Fitting an antibody to a lysine-rich face of RusA

The surface this antibody covers is rich in lysines and prolines, spread mostly over loops and short stretches of helix. It belongs to a RusA family crossover junction endodeoxyribonuclease from Corynebacterium, and the sequence used may be one domain of the protein.

The target: MTEPPISFFTEGKPAPQGSKNAYKCGNRVLLVEASKKLPAWRTAVKNEASQHIHTPQQGPISLTLTFHLPRPKTLPKKIIHMIKKPDLDKLIRSTCDALTGVAYIDDNQINQITAQKIYTPKGTPPGCHITINRTPEPTRR

The starting antibody Fv: VH: QVQLVQSGAEVKKPGASVKVSCKASGYTFTSSNMVWVRQAPGQGLEWMGDLKTSNGKAFYSENFKGRVTMTRDTSTSTVYMELSSLRSEDTAVYYCAREDYWDDSLDHWGQGTLVTVSS VL: DIQMTQSPSSLSASVGDRVTITCQASQDTEDDLSWYQQKPGKAPKLLIYYADDLEDGVPSRFSGSGSGQDYTLTISSLQPEDFATYYCLQNWFYSVTFGQGTKLEIK

Here is the predicted structure of the unmutated complex.
Amino acid sequence: MTEPPISFFTEGKPAPQGSKNAYKCGNRVLLVEASKKLPAWRTAVKNEASQHIHTPQQGPISLTLTFHLPRPKTLPKKIIHMIKKPDLDKLIRSTCDALTGVAYIDDNQINQITAQKIYTPKGTPPGCHITINRTPEPTRR
Amino acid sequence: QVQLVQSGAEVKKPGASVKVSCKASGYTFTSSNMVWVRQAPGQGLEWMGDLKTSNGKAFYSENFKGRVTMTRDTSTSTVYMELSSLRSEDTAVYYCAREDYWDDSLDHWGQGTLVTVSS
Amino acid sequence: DIQMTQSPSSLSASVGDRVTITCQASQDTEDDLSWYQQKPGKAPKLLIYYADDLEDGVPSRFSGSGSGQDYTLTISSLQPEDFATYYCLQNWFYSVTFGQGTKLEIK
């Protein structure tokens, strides 16, 4: 019996996460200049996910992520696709990290991701629509 | 319409403190951060710090840490910047500016407050 | 702190000229970069945000380009009212940084 998917919307400003910029120096970890935008997004995702998930899932995980990003006022109405920064892969990284310890124990459990970024639909706040599923088991031979 | 109105010019002696106010109107005060920027005569713009108006938490430039305090009063939609232990190098025009939450731009600026520090 | 280096520090140009001003960041700023115009005795005015988005009410002769660490402000046909100092700003990191400014003088 498969568990039903868990879906929710995290309202906020999605923030990209770049490559790792912490490294060890003796007994210390040295941090390069970090973005002030990233903790707010991670906190928003973590807080919203905690309202829907009380025990981290075990086993294989499939994620669906739809990012809603603000549309510039001056953007021509004919422009449909969001093809500007932030990069989609960096948005996925920040969001998956925020879900770790809430939706799943370790992000290595994620074996399937479907993601897109779009301009925010009219009447909808910016943020990310998140769906969390167990990955279907393949048929054995 | 968004307006940021700052307090008037000040003349101070070295070692004193100055507190500049910035009153916001025309938008939801707690929806945007407020940034303080200064400009010494003939010089460029220098970021001093920012204040999250929703909770009063501030983040200061290391160049001013220990001498600057930023506060707000949500009932009057006003932010304050206080700079202590003034030196002649602190003579500058001090600006408040609104940081747009979505695009991080400083989209509206106060008129500036000249602070002159002289013996 | 992230360094923002503008080039040139100053320039002179004639009305109708195409002018470019560059801003180089010491690290990738994720296009969280804006451009400001400041006239003598006045507060700065926002022109461009997120590298290439034009602020409402700003003339279309202003445009931004670039990504990552290298950004450009272009004025396609210089007007007499464009005499000013121009600044870039990165606001991606905890330390917010302006470029040192570019003074544009009209011949």

Every structure here is computed, and every outcome reflects a model's assessment of the interface, not a measurement. Heavy and light chain residues carry H: and L:, numbered sequentially along each chain, while target residues have no prefix. Each candidate is built on the reference, the best design so far, and compared with it.

What does H:Tyr101→Asp + L:Leu54→Ser do? It gives a poorer predicted binder. In CDR-H3, the tyrosine lies against Lys13 and hydrogen bonds to it through its backbone, whereas aspartate hardly reaches it. Serine in CDR-L2 keeps leucine's backbone bond to Thr74. The lost Lys13 contact may matter, but the edits cannot be judged separately.

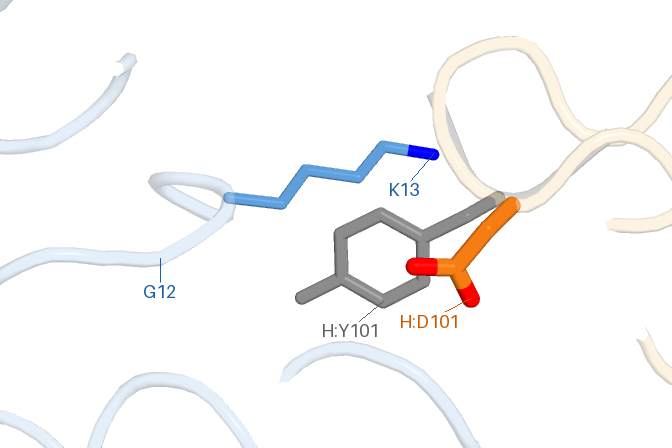
H:Tyr101→Asp beside Gly12 and Lys13, with the old side chain gray, the new one orange and target residues blue. The close-ups each come from a single predicted structure, whose polar contacts are dashed; a bond that most other predictions lack is treated as absent in the text.

What about L:Trp92→Asp in CDR-L3? Predicted binding is about the same. Tryptophan rests on Pro16, Ser35 and Lys37. Aspartate gives up that packing but hydrogen bonds to Ser35 and forms a salt bridge with Lys37, while nearby salt bridges reshuffle. Polar contacts seem to compensate, and the reference stays.

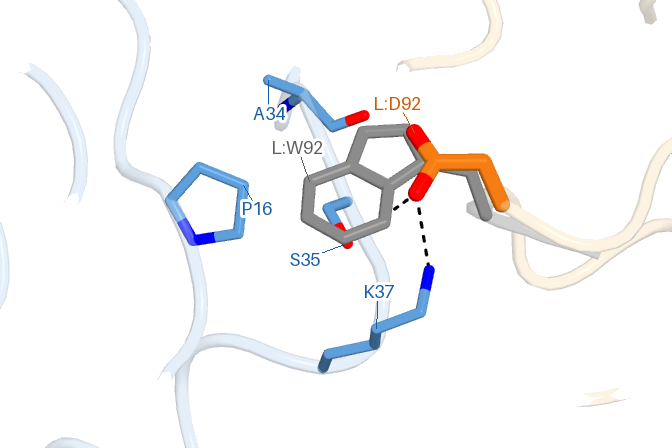
L:Trp92→Asp with Pro16, Ala34, Ser35 and Lys37.

How does its neighbor take L:Phe93→His? The result is a better predicted binder and the new reference. Phenylalanine presses on Glu33 and Ala34, while histidine only brushes Ala34 and Lys36. L:Asp1 also no longer sits close to Glu33, so relief of repulsion between like charges may contribute.

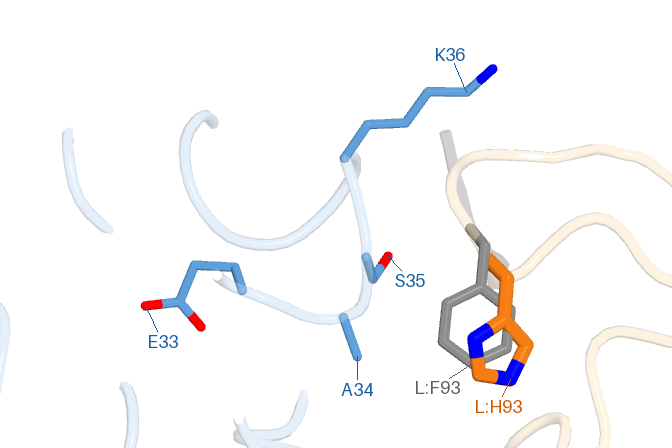
L:Phe93→His with Glu33, Ala34, Ser35 and Lys36.

Does the framework edit L:Tyr49→Trp help? No, it makes a poorer predicted binder. Tyrosine grazes Pro72 and Lys73, and tryptophan settles onto Pro72. Aromatic rings often pair well with proline, so the contacts do not explain the loss.

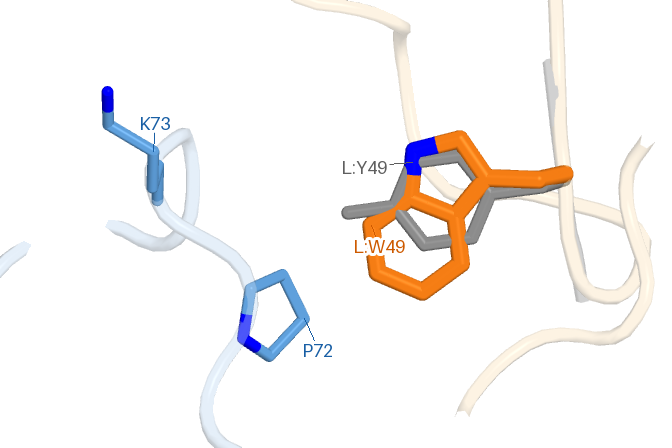
L:Tyr49→Trp near Pro72 and Lys73.

What happens with L:Asp31→Asn in CDR-L1? The prediction hardly moves, and the edit is not kept. Both side chains lie against Lys85 without a salt bridge, which may be why removing the charge matters little here.

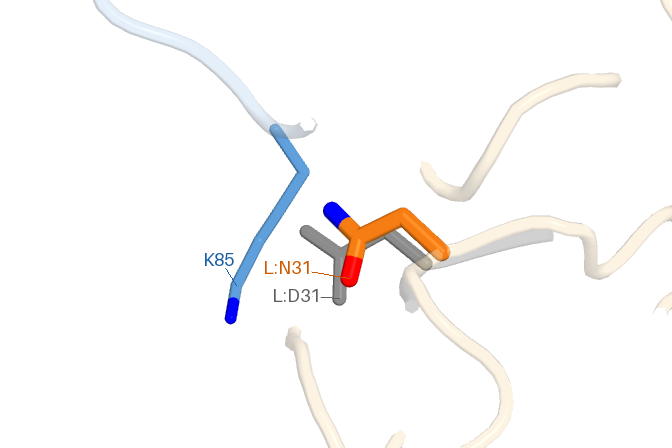
L:Asp31→Asn beside Lys85.

Can CDR-H3 take H:Asp104→Lys? This candidate is a far poorer predicted binder. Aspartate forms salt bridges with Lys13 and Lys37, and with lysine in its place the model finds no reliable binding arrangement. A positive charge between those lysines probably turns attraction into repulsion.

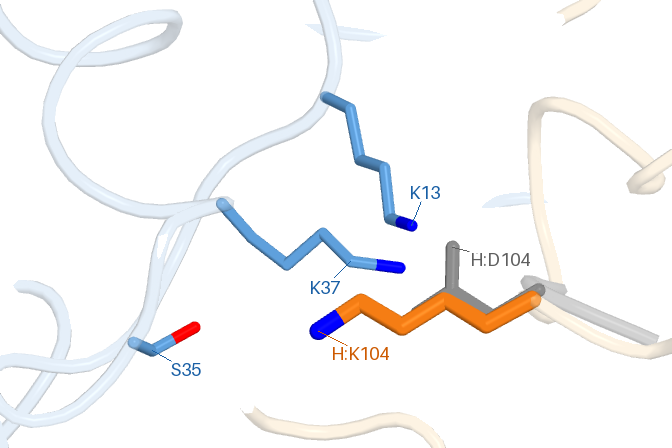
H:Asp104→Lys laid onto the earlier design's pose, with Lys13, Ser35 and Lys37.

And L:Glu30→Arg in CDR-L1? A far poorer predicted binder results. Glutamate sits against Pro16 and pairs with Lys90, while the arginine variant cannot be placed with confidence. It likely both breaks the salt bridge and pushes against the lysine.

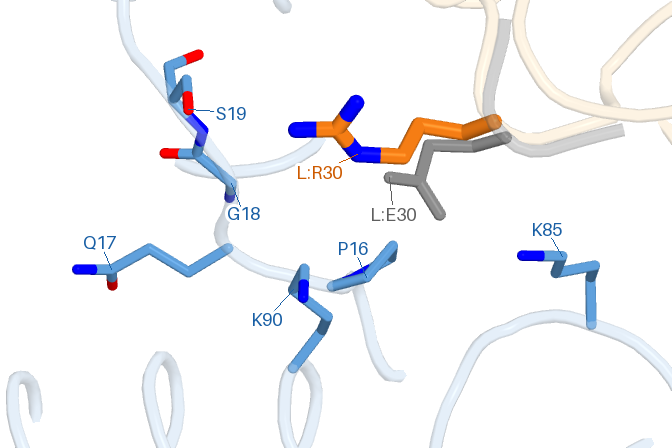
L:Glu30→Arg with Pro16, Gln17, Gly18, Ser19, Lys85 and Lys90.

What comes of L:Tyr50→Ala in CDR-L2? It is neither a better nor a poorer predicted binder, so tyrosine stays. Either residue makes only glancing contact with Lys84, suggesting that the ring contributes little in this reference.

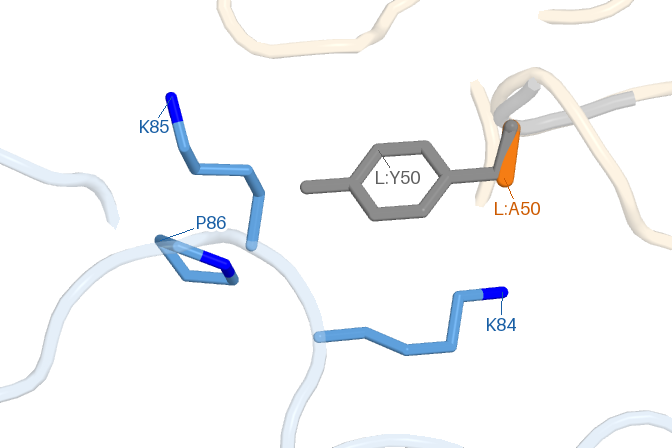
L:Tyr50→Ala near Lys84, Lys85 and Pro86.

How does H:Asp104→Tyr fare? It is a poorer predicted binder. The ring lies against Lys13 and Lys37 but cannot replace aspartate's salt bridges, and H:Tyr101 loses its packing on Lys13. With a neutral residue costing less than a positive one, this position appears to prefer negative charge.

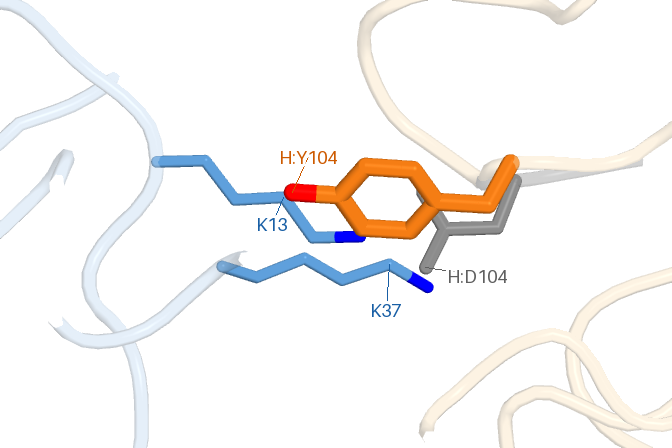
H:Asp104→Tyr with Lys13 and Lys37.

What does H:Trp102→Asp do in the same loop? It yields a better predicted binder, which becomes the reference. Tryptophan spreads over Gly12, Lys13, Pro70 and Pro126. Aspartate keeps the Pro70 contact and makes a backbone hydrogen bond to Lys13, as H:Tyr101 loses its own. No new salt bridge appears, but a small acid may suit these positive surroundings better than a bulky ring.

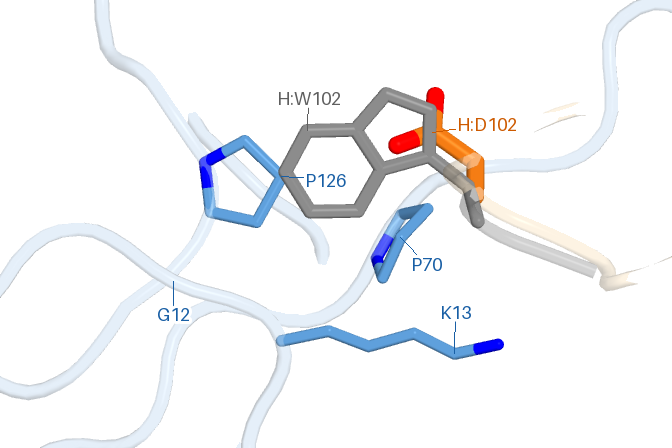
H:Trp102→Asp with Gly12, Lys13, Pro70 and Pro126.

What about H:Tyr101→Thr + L:Tyr94→Asp? The pair leaves predicted binding essentially unchanged and is not kept. Threonine gives up tyrosine's packing and hydrogen bond at Lys13. In CDR-L3, aspartate still lies along Ala34, Ser35 and Lys36, leaves Glu33, and adds hydrogen bonds to the backbone of Ala34 and Lys36. A loss and a gain may cancel, though neither edit is tested alone.

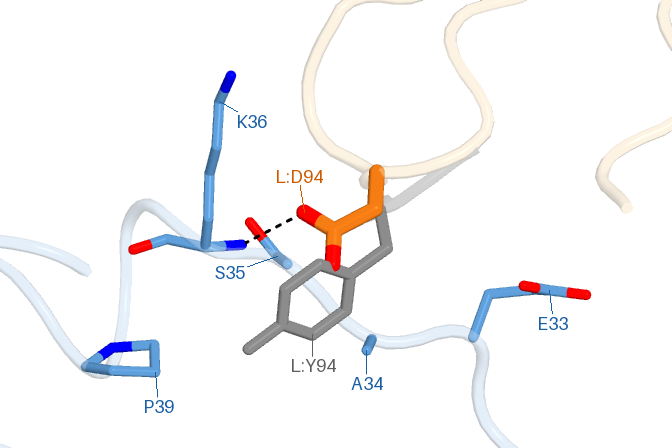
L:Tyr94→Asp with Glu33, Ala34, Ser35, Lys36 and Pro39.

Does L:Asn91→His suit CDR-L3? The candidate comes out a poorer predicted binder. Histidine keeps asparagine's backbone and side-chain hydrogen bonds to Lys37. However, H:Asp104 stops packing on Lys37, and the backbone bond to Lys13 shifts from H:Asp102 to H:Tyr101. The larger ring may be disturbing CDR-H3.

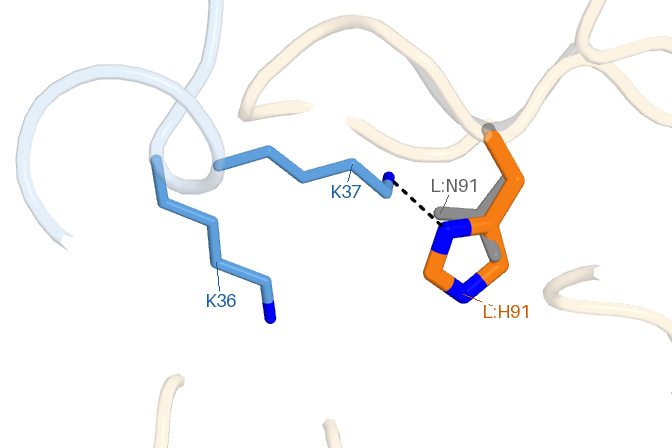
L:Asn91→His with Lys36 and Lys37.

How does L:Asp31→Asn do now that the reference carries H:Asp102? This time it makes a poorer predicted binder. The Lys85 contact persists, and L:His93 even gains a hydrogen bond to the backbone of Ala34. Nothing there accounts for the drop, but an edit's effect can depend on its background.

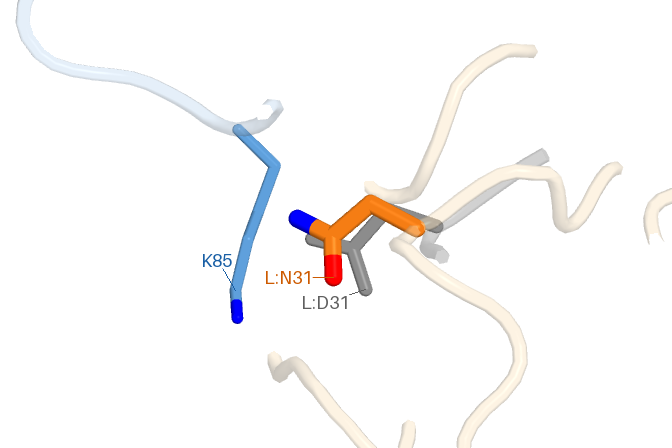
L:Asp31→Asn beside Lys85.

What follows from L:Trp92→Leu? The design becomes a far poorer predicted binder. Tryptophan covers Pro16, Ser35 and Lys37, with a backbone bond to Ser35, whereas leucine leaves the model without a dependable complex. Leucine plausibly offers neither the broad ring nor the polar contacts that aspartate supplied in the starting design.

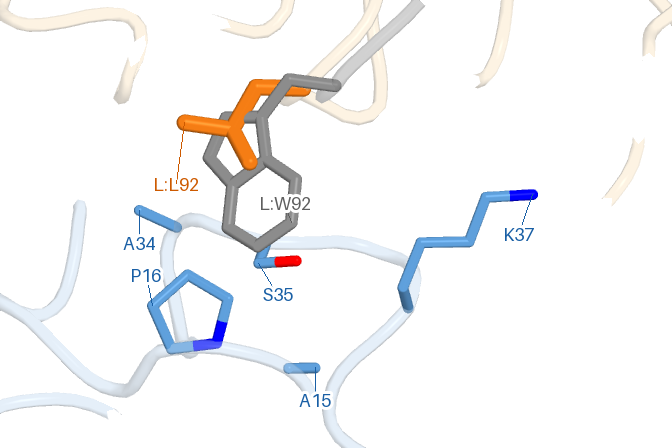
L:Trp92→Leu with Ala15, Pro16, Ala34, Ser35 and Lys37.

And L:His93→Ile? That is a poorer predicted binder. Histidine skims Ala34 and Ser35, while isoleucine packs on Ala34. Elsewhere, H:Glu99 gains a salt bridge to Lys37, but other contacts with Lys36 and Lys37 disappear. Since phenylalanine also trails histidine, a lightly touching polar residue seems to fit better than a hydrophobic one.

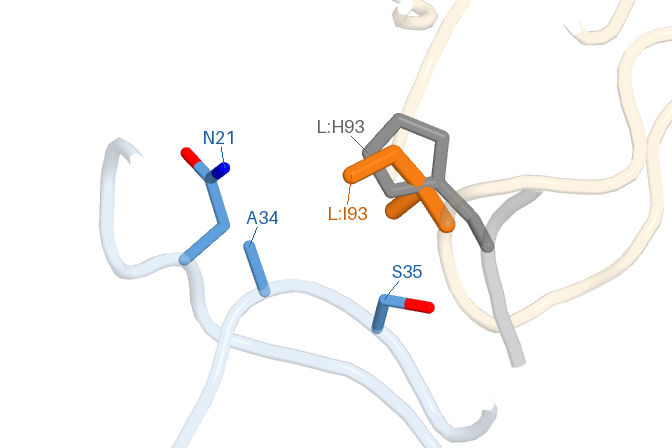
L:His93→Ile with Asn21, Ala34 and Ser35.

What does H:Asp103→Ser + L:Leu54→Tyr bring? It produces a better predicted binder, and both edits are kept. Their own contacts hardly change: serine, like aspartate, only grazes Lys13, and tyrosine retains the backbone bond to Thr74. Nearby, H:Tyr101 and L:Tyr50 gain backbone hydrogen bonds to Lys13 and Lys84 respectively, while L:Asn91 loses its side-chain bond to Lys37. The gain may be indirect and cannot be assigned to either edit.

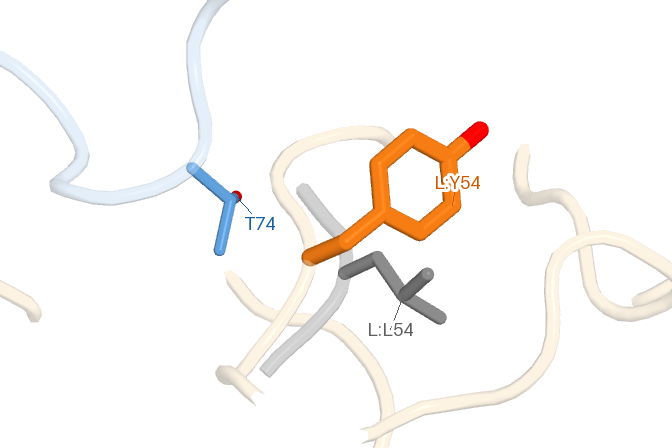
L:Leu54→Tyr beside Thr74.

The best design overall carries H:Trp102→Asp + H:Asp103→Ser + L:Leu54→Tyr + L:Phe93→His. It is a far better predicted binder than the start, with a confidently modelled interface.

Its sequence: VH: QVQLVQSGAEVKKPGASVKVSCKASGYTFTSSNMVWVRQAPGQGLEWMGDLKTSNGKAFYSENFKGRVTMTRDTSTSTVYMELSSLRSEDTAVYYCAREDYDSDSLDHWGQGTLVTVSS VL: DIQMTQSPSSLSASVGDRVTITCQASQDTEDDLSWYQQKPGKAPKLLIYYADDYEDGVPSRFSGSGSGQDYTLTISSLQPEDFATYYCLQNWHYSVTFGQGTKLEIK

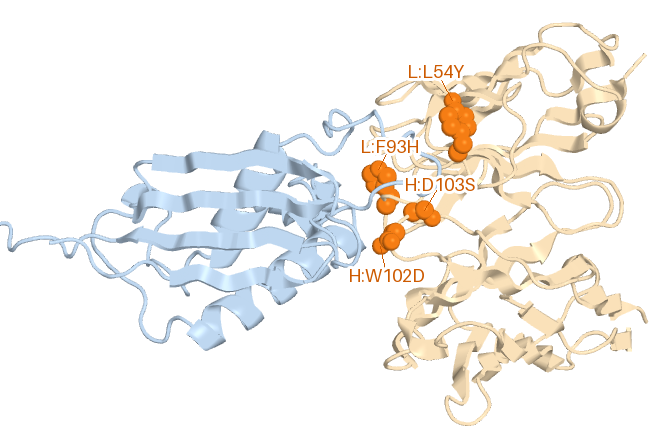
The whole final complex, with the target pale blue, the binder pale orange and side chains that differ from the start as orange spheres.

On this target, the predictions favor acids placed against lysines. The clearest cases are H:Asp104, by Lys13 and Lys37, and L:Glu30, by Lys90. The final model also pairs H:Asp50 with Lys36, L:Asp32 with Lys37, and L:Asp52 and L:Asp53 with Lys84, though these positions are not varied. Around that network, the favored choices are aspartate at H:102, histidine at L:93, asparagine at L:91, and tryptophan at L:92 to cover Pro16, Ser35 and Lys37, with aspartate a possible alternative. H:Tyr101 and L:Tyr94 pack against Lys13 and the Ala34 to Lys36 stretch, while H:Ser103 and L:Tyr54 are supported only as a pair.

The predictions argue most strongly against positive charge at H:104 or L:30 and leucine at L:92. They also disfavor hydrophobic residues at L:93 and extra bulk at L:49 or L:91. More packing alone is no guide to better predicted binding on this surface.